The target is a Gag-pol polyprotein from Lithospermum erythrorhizon, possibly just one domain of it.

Target sequence: MGGDKPKMVLLNANNYAIWKTKMMDRLYVKQLAKPIEKKGVKPTEFTQDWNELDRRCLVYIRDYIDFGIIHHLENEETAYGCWTKLEGLYERKIAAHKVGLVRQLSKLRYLDDQPITEHLN

The site is mostly helical and joins two stretches of the target, Asn14 to Lys22 and Ile94 to Arg109. The binder is a helical, 89-residue minibinder.

Starting binder: SIYETVESLFDIMEEFAEKLGNERLSKLVKNLRSQFRQGESLDADQLEEALDYLIKASYSSEELARLYQRFYEVMERFSEEMEEEAEAQ

This is the structural model for those sequences.
């Protein structure tokens, strides 16, 4: 495992922001970041094997995804495809939690006969 | 309690404002907490704006990402407590 200190975290339900930041740093250090930075589009000046680089990036990313999540990614054949799929899943989750929190805080008045609402006055 | 959990959410939001030096976020948190403590309806637009600041900040550093993870855990606890309270009725 590269990077004895600090150790890379596995992506799970609660750590996407941390995982994304650390994964981008590691991809940069490993010189695997180009498929993500270029949004899956091979640069004209790139003379090495793009498909090999993309596959190495994809495999690296997948190694740090928890087993419970990996099945969502089984059909993603490019690193950027995998990356954007993860972004979509977790950004929708974050947005849903935002909406949920707004609704739940509004419900505190709905529970007026609860001791909490009386204490809030 | 649910009250304590909500105060914890505001405490973490305030910590974000302090770490970012974000005066707008600090003001939003102050207004929302005051509304909460007075039993008023929280301003949904101000709450959404505050949450957007937190989410955006969580991608800017590991420190802020960890702070957001704490916020998320408290949000989940709040949801659980709200669900438990509804079932008790």
């Amino acid at each position: 495992m590269g990077g004895d200190k600090p150790k890379m975290v596995l992506l799970n339900a609660n750590n996407y922001a941390i995982w994304k930041t650390k994964m981008m740093d590691r991809l940069y250090v490993k010189q695997l970041a180009k498929p993500i930075e270029k949004k899956g589009v091979k640069p004209t000046e790139f003379t090495q094997d793009w498909n090999e680089l993309d596959r190495r990036c994809l495999v690296y990313i997948r190694d740090y995804i928890d087993f419970g999540i990996i099945h969502h990614l089984e059909n993603e054949e490019t690193a950027y495809g995998c990356w954007t799929k993860l972004e979509g899943l977790y950004e929708r989750k974050i947005a849903a939690h935002k909406v949920g929190l707004v609704r739940q805080l509004s419900k505190l008045r709905y529970l007026d006969d609860q001791p909490i609402t009386e204490h809030l006055n | 309690s649910i009250y304590e959990t909500v105060e914890s959410l505001f405490d973490i939001m305030e910590e974000f404002a302090e770490k970012l030096g974000n005066e707008r976020l600090s003001k939003l948190v102050k207004n929302l907490r005051s509304q909460f403590r007075q039993g008023e309806s929280l301003d949904a637009d101000q709450l959404e704006e505050a949450l957007d600041y937190l989410i955006k900040a969580s991608y800017s550093s590991e420190e802020l990402a960890r702070l957001y993870q704490r916020f998320y855990e408290v949000m989940e606890r709040f949801s659980e407590e709200m669900e438990e309270e509804a079932e008790a009725q």

All structures and binding effects here are predicted by computation, not measured in experiments.

## Design 1

What does Y3M/F36V/R37Y/I55L do to the starting binder?

The predicted effect is about neutral, so the start is retained. Binder Met3 gains packing against target Leu108, and Leu55 meets target Ile94 as isoleucine did. Binder Val36 only grazes the target, and Tyr37 makes no lasting contact. Elsewhere, binder Glu48 loses its salt bridge to target Lys98.

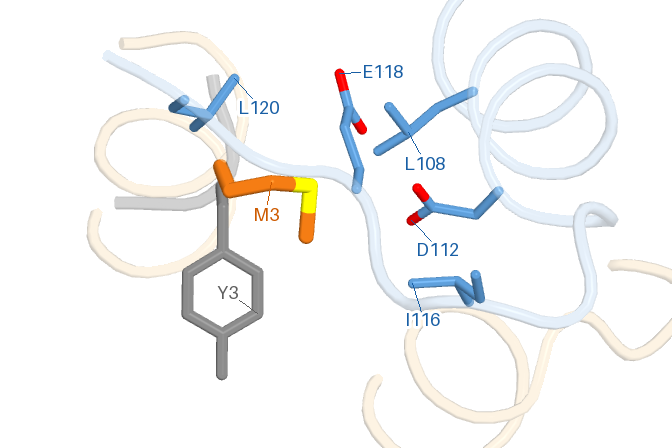
Y3M near target Leu108 and Ile116, with the old side chain gray, the new one orange and target residues blue. Dashes in these pictures mark polar contacts in a single prediction; some don't hold up in repeat predictions, and the text doesn't count them.

## Design 2

How does Y3L/G39Y/D52W/Y59D compare with the start?

It is predicted to diminish binding sharply and is dropped. The variant cannot be placed reliably on the target. It removes binder Asp52's salt bridge to target Lys98 and the Tyr59 ring that lay against target Tyr16, Ala17 and Lys20. Either loss could matter, but neither is tested alone.

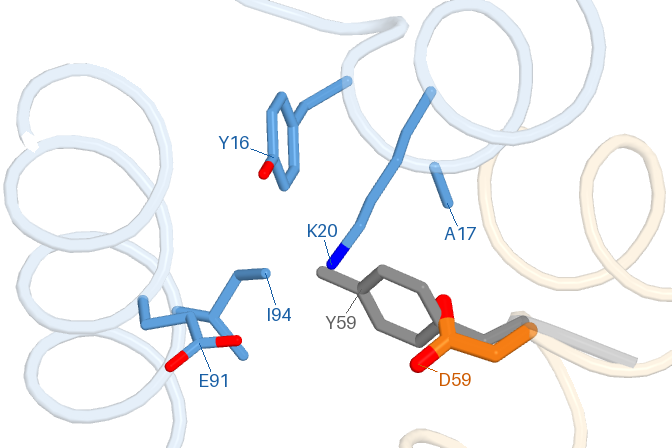
Y59D laid onto the earlier design's pose, near target Tyr16, Ala17 and Lys20.

## Design 3

What follows from M75A, in helix 4?

The predicted effect is positive, making this the best design so far. Binder Met75 touched target His97 and Leu101, while alanine keeps only Leu101. Binder Glu76 now hydrogen-bonds to target His97 and binder Ser41 to target Arg109, and binder Ile55 reaches target Lys98. The smaller side chain may let the helices settle together more comfortably.

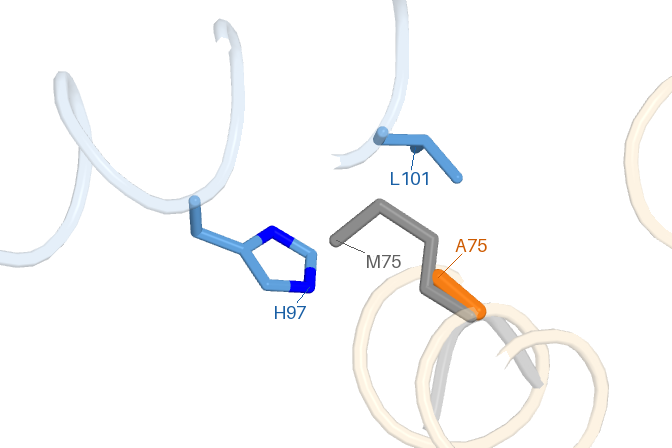
M75A beside target His97 and Leu101, with the old binder laid onto the new pose.

## Design 4

With M75A in place, how does F36T/L42G fare?

It is predicted to diminish binding and is discarded. Glycine removes binder Leu42's contact with target Leu105, and binder position 36 trades target Leu108 for Tyr110. Binder Glu76's hydrogen bond also disappears. Poorer coverage of the target's leucines is a plausible cause.

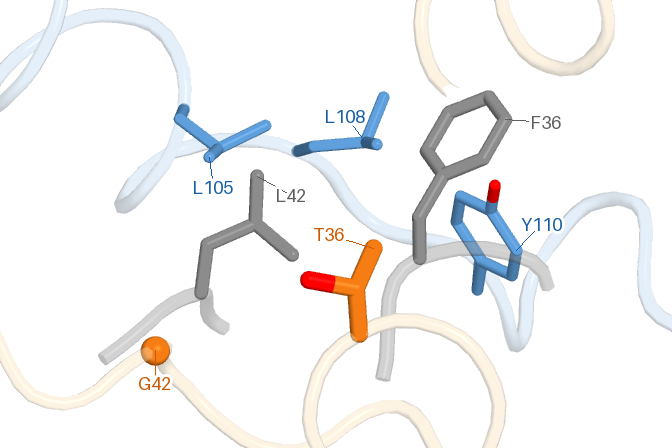
F36T/L42G with target Leu105, Leu108 and Tyr110.

## Design 5

What is the effect of Q38S/S79T?

Predicted binding stays about level, and the pair is not kept. Binder Thr79 preserves serine's hydroxyl and its hydrogen bond to target Gln104, adding some packing there. Binder Ser38 gives up only a glancing contact with target Asp112.

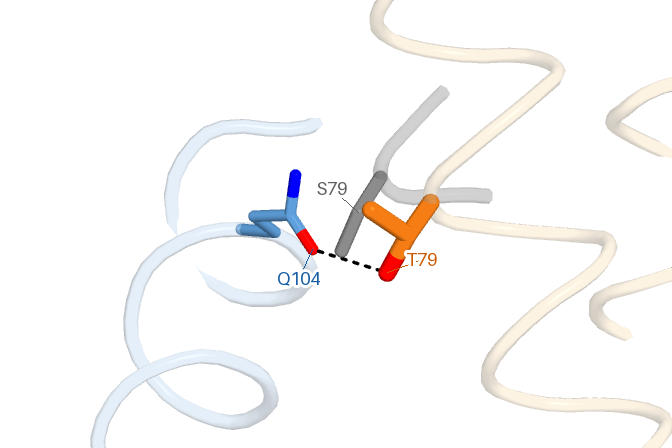
S79T beside target Gln104.

## Design 6

What happens with Y3R, in helix 1?

The predicted effect is roughly neutral, so tyrosine stays. Binder Tyr3 only brushed target Leu111, whereas arginine forms a salt bridge with target Asp113 and a backbone hydrogen bond with target Tyr110. Binder Tyr72 loses its hydrogen bond to target Lys93, which may offset those gains.

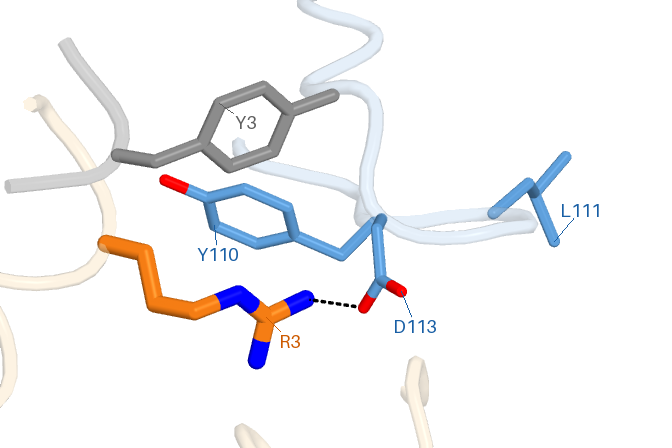
Y3R with target Tyr110, Leu111 and Asp113.

## Design 7

How does the binder respond to S58A/E62L?

The pair is predicted to boost binding and joins M75A in the best design so far. Binder Leu62 replaces a salt bridge to target Lys22 with packing, plausibly along the lysine's hydrocarbon stem. Binder Ala58 skims target Ala17, as serine did. Binder Gln69 gains a hydrogen bond to the backbone of target Asn14, while Ser41 loses its bond to target Arg109. Neither mutation can be credited separately.

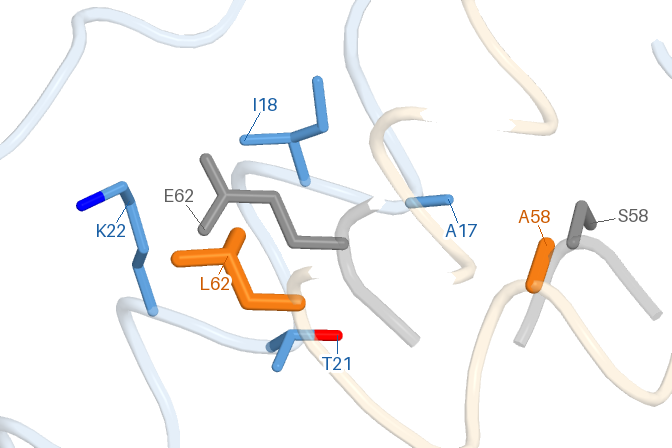
S58A/E62L with target Ala17, Ile18, Thr21 and Lys22.

## Design 8

What does Q69G do in helix 4?

Its predicted effect is negative, and glutamine stays. Binder Gln69 bonded to the backbone of target Asn14 and rested on target Ile18. Glycine does neither, and binder Leu62 also loses contact with target Lys22. Glycine's flexibility may loosen the helix as well.

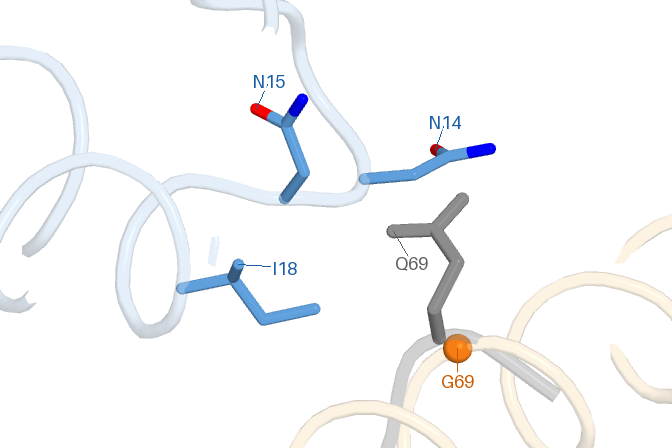
Q69G near target Asn14, Asn15 and Ile18.

## Design 9

What comes of E87A, near the binder's C-terminus?

Predicted binding is essentially unchanged, and the mutation is left out. Neither glutamate nor alanine holds a contact with the target here, which probably explains the indifference.

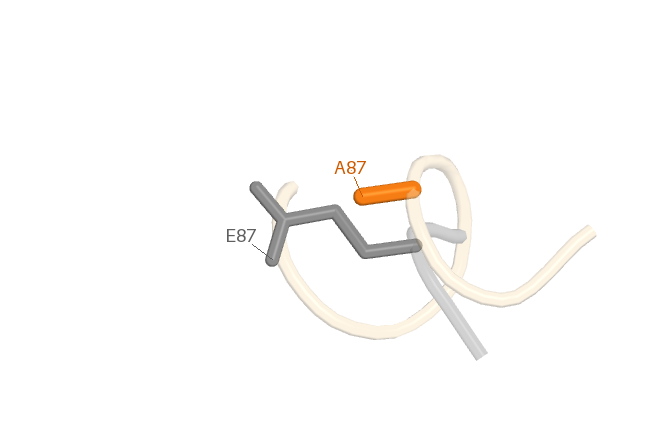
E87A, with no target residue close enough to draw.

## Design 10

How does Y3R fare now that S58A/E62L is present?

The predicted effect is again about neutral, and it is not adopted. Binder Tyr3 lay against target Asp112, while arginine packs against target Tyr110 and makes a backbone hydrogen bond with it. These peripheral contacts appear interchangeable.

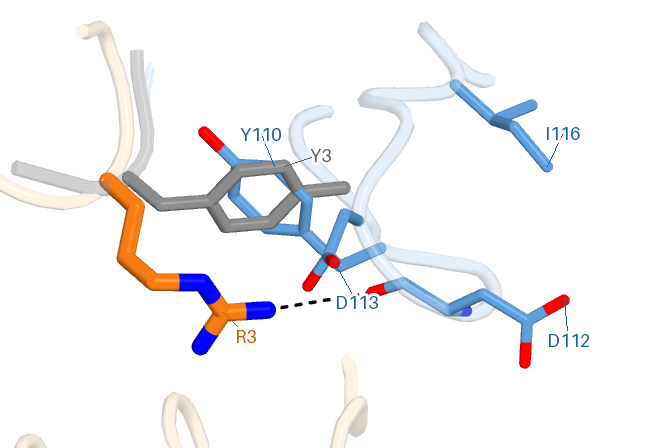
Y3R among target Tyr110, Asp112, Asp113 and Ile116.

## Design 11

What results from A44E/Q69N/F71N/E85A?

The predicted effect is strongly negative, and the set is rejected. Binder Asn71 loses phenylalanine's hydrophobic contact with target Leu101. Binder Asn69, shorter than glutamine, touches target Asn14 but lacks the backbone bond and the contact with target Ile18. These losses probably outweigh binder Glu44's new hydrogen bond to target Ser106. Binder position 85 stays out of contact.

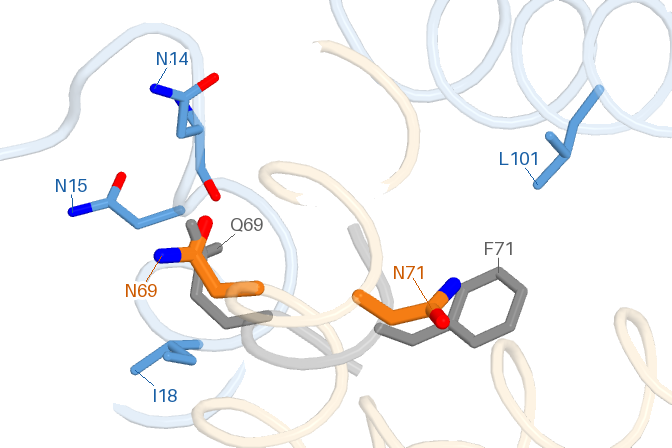
Q69N/F71N with target Asn14, Ile18 and Leu101.

## Design 12

How does S41K/L42V/F71L/E76W compare with the best design so far?

It is predicted to diminish binding and is set aside. Binder Leu71, though hydrophobic, fails to hold target Leu101. Binder Val42 exchanges packing against target Leu105 for a backbone hydrogen bond to Ser106, a target residue that binder Lys41 merely grazes. Binder Trp76 forfeits the hydrogen bond to target His97. Any of these losses could contribute.

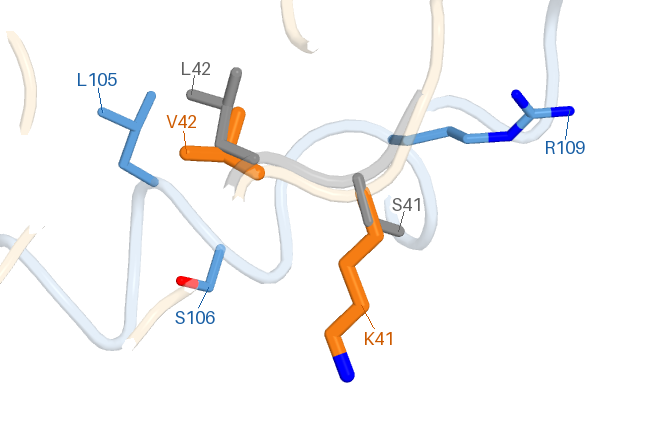
S41K/L42V with target Leu105, Ser106 and Arg109.

## Design 13

What does L51R/L62F/Q69N/Y72F bring?

The predicted effect is severely negative, and nothing is carried forward. No dependable bound arrangement emerges, so only the old contacts offer clues. Binder Leu51 sat against target Lys98 and Leu101, where arginine would bring positive charge beside a lysine and a hydrophobic side chain. That is a plausible cause, though the other mutations also alter interface residues.

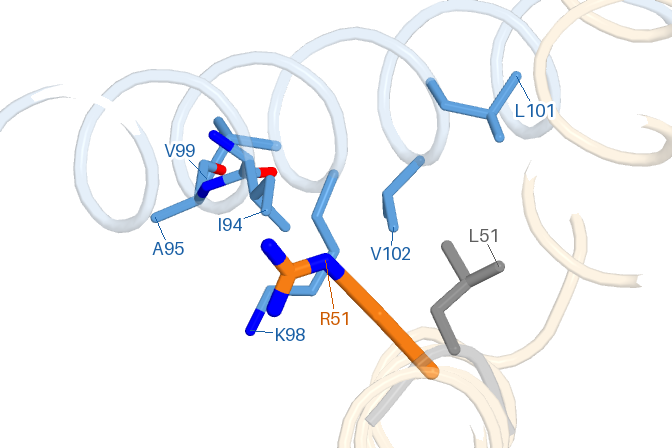
L51R laid onto the earlier design's pose, near target Lys98, Leu101 and Val102.

## Design 14

What happens when S41F places a ring in a binder loop?

Predicted binding hardly moves, so serine remains. Binder Ser41 had no persistent contact, whereas phenylalanine leans on target Lys107 and Arg109. The contacts do not explain why this added packing brings no gain.

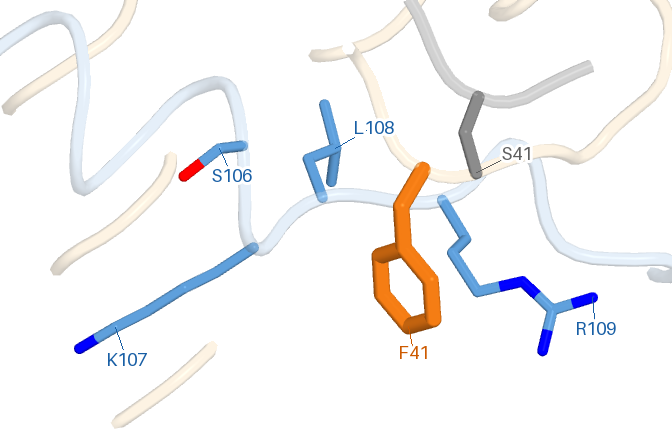
S41F near target Lys107 and Arg109.

## Design 15

What is the outcome of Y3R/A44P?

The predicted effect is close to neutral, and the pair is not kept. Binder position 3 shifts from target Asp112 to Tyr110. Binder Pro44, like alanine, only brushes target Val102 and Ser106, so little seems to be at stake.

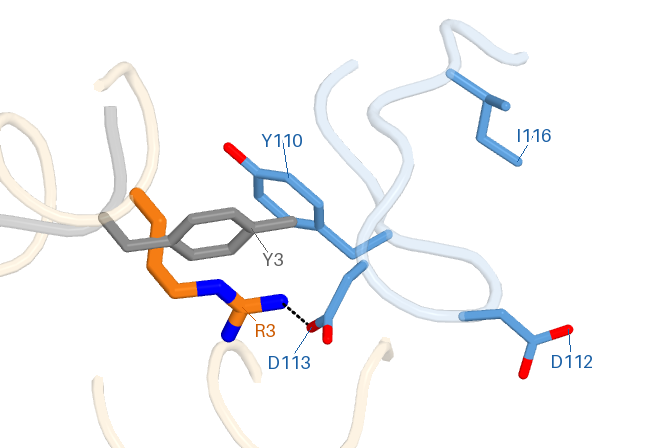
Y3R beside target Tyr110 and Asp112.

## Design 16

How does Y3R/Q38R/Y59F/R66Q fare?

It is predicted to boost binding and becomes the best design so far. Binder Phe59 keeps tyrosine's contacts with target Tyr16, Ala17 and Lys20 and adds Ile94. Binder Gln66 still rests on target Ile18 but removes a positive charge near target Lys22. Binder Arg3 and Arg38 make no stable contacts. Better packing and less repulsion are likely explanations, though neither is isolated.

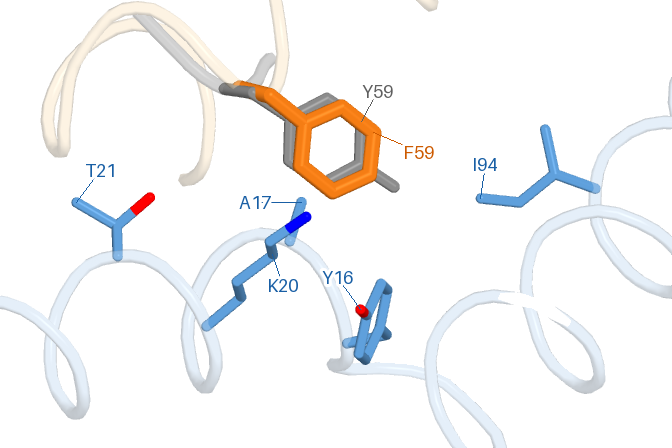
Y59F with target Tyr16, Ala17, Lys20 and Ile94.

## The overall best design

Design 16 is the overall best. It carries Y3R/Q38R/S58A/Y59F/E62L/R66Q/M75A, which together are predicted to boost binding greatly over the start.

Final binder: SIRETVESLFDIMEEFAEKLGNERLSKLVKNLRSQFRRGESLDADQLEEALDYLIKAAFSSLELAQLYQRFYEVAERFSEEMEEEAEAQ

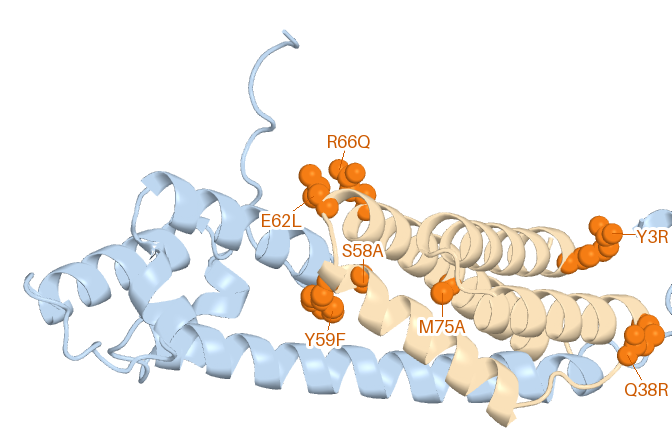
The final complex, with the target pale blue, the binder pale orange and side chains that differ from the start as orange spheres.

## What this target wants

The predictions favor a hydrophobic face, built from binder Leu42, Leu47, Leu51, Phe71 and Phe78, over target Leu101, Val102 and Leu105, with small alanine preferred to methionine at binder position 75. Around it, binder Glu48 and Asp52 pair with target Lys98, binder Glu76 bonds to target His97, and a hydroxyl at binder position 79 meets target Gln104.

Against target Asn14 to Lys22, they favor binder Gln69, long enough to reach both the target's Asn14 backbone and Ile18. Combined mutations also suggest an aromatic ring at binder position 59 and uncharged side chains at 62 and 66.

The predictions argue against glycine at binder position 69 and, less directly, against shrinking Leu42 or Phe71, putting charge at 51 or 59, or placing positive residues beside target Lys22 and Lys98. Extra peripheral contacts from binder positions 3 and 41 bring no clear predicted benefit by themselves.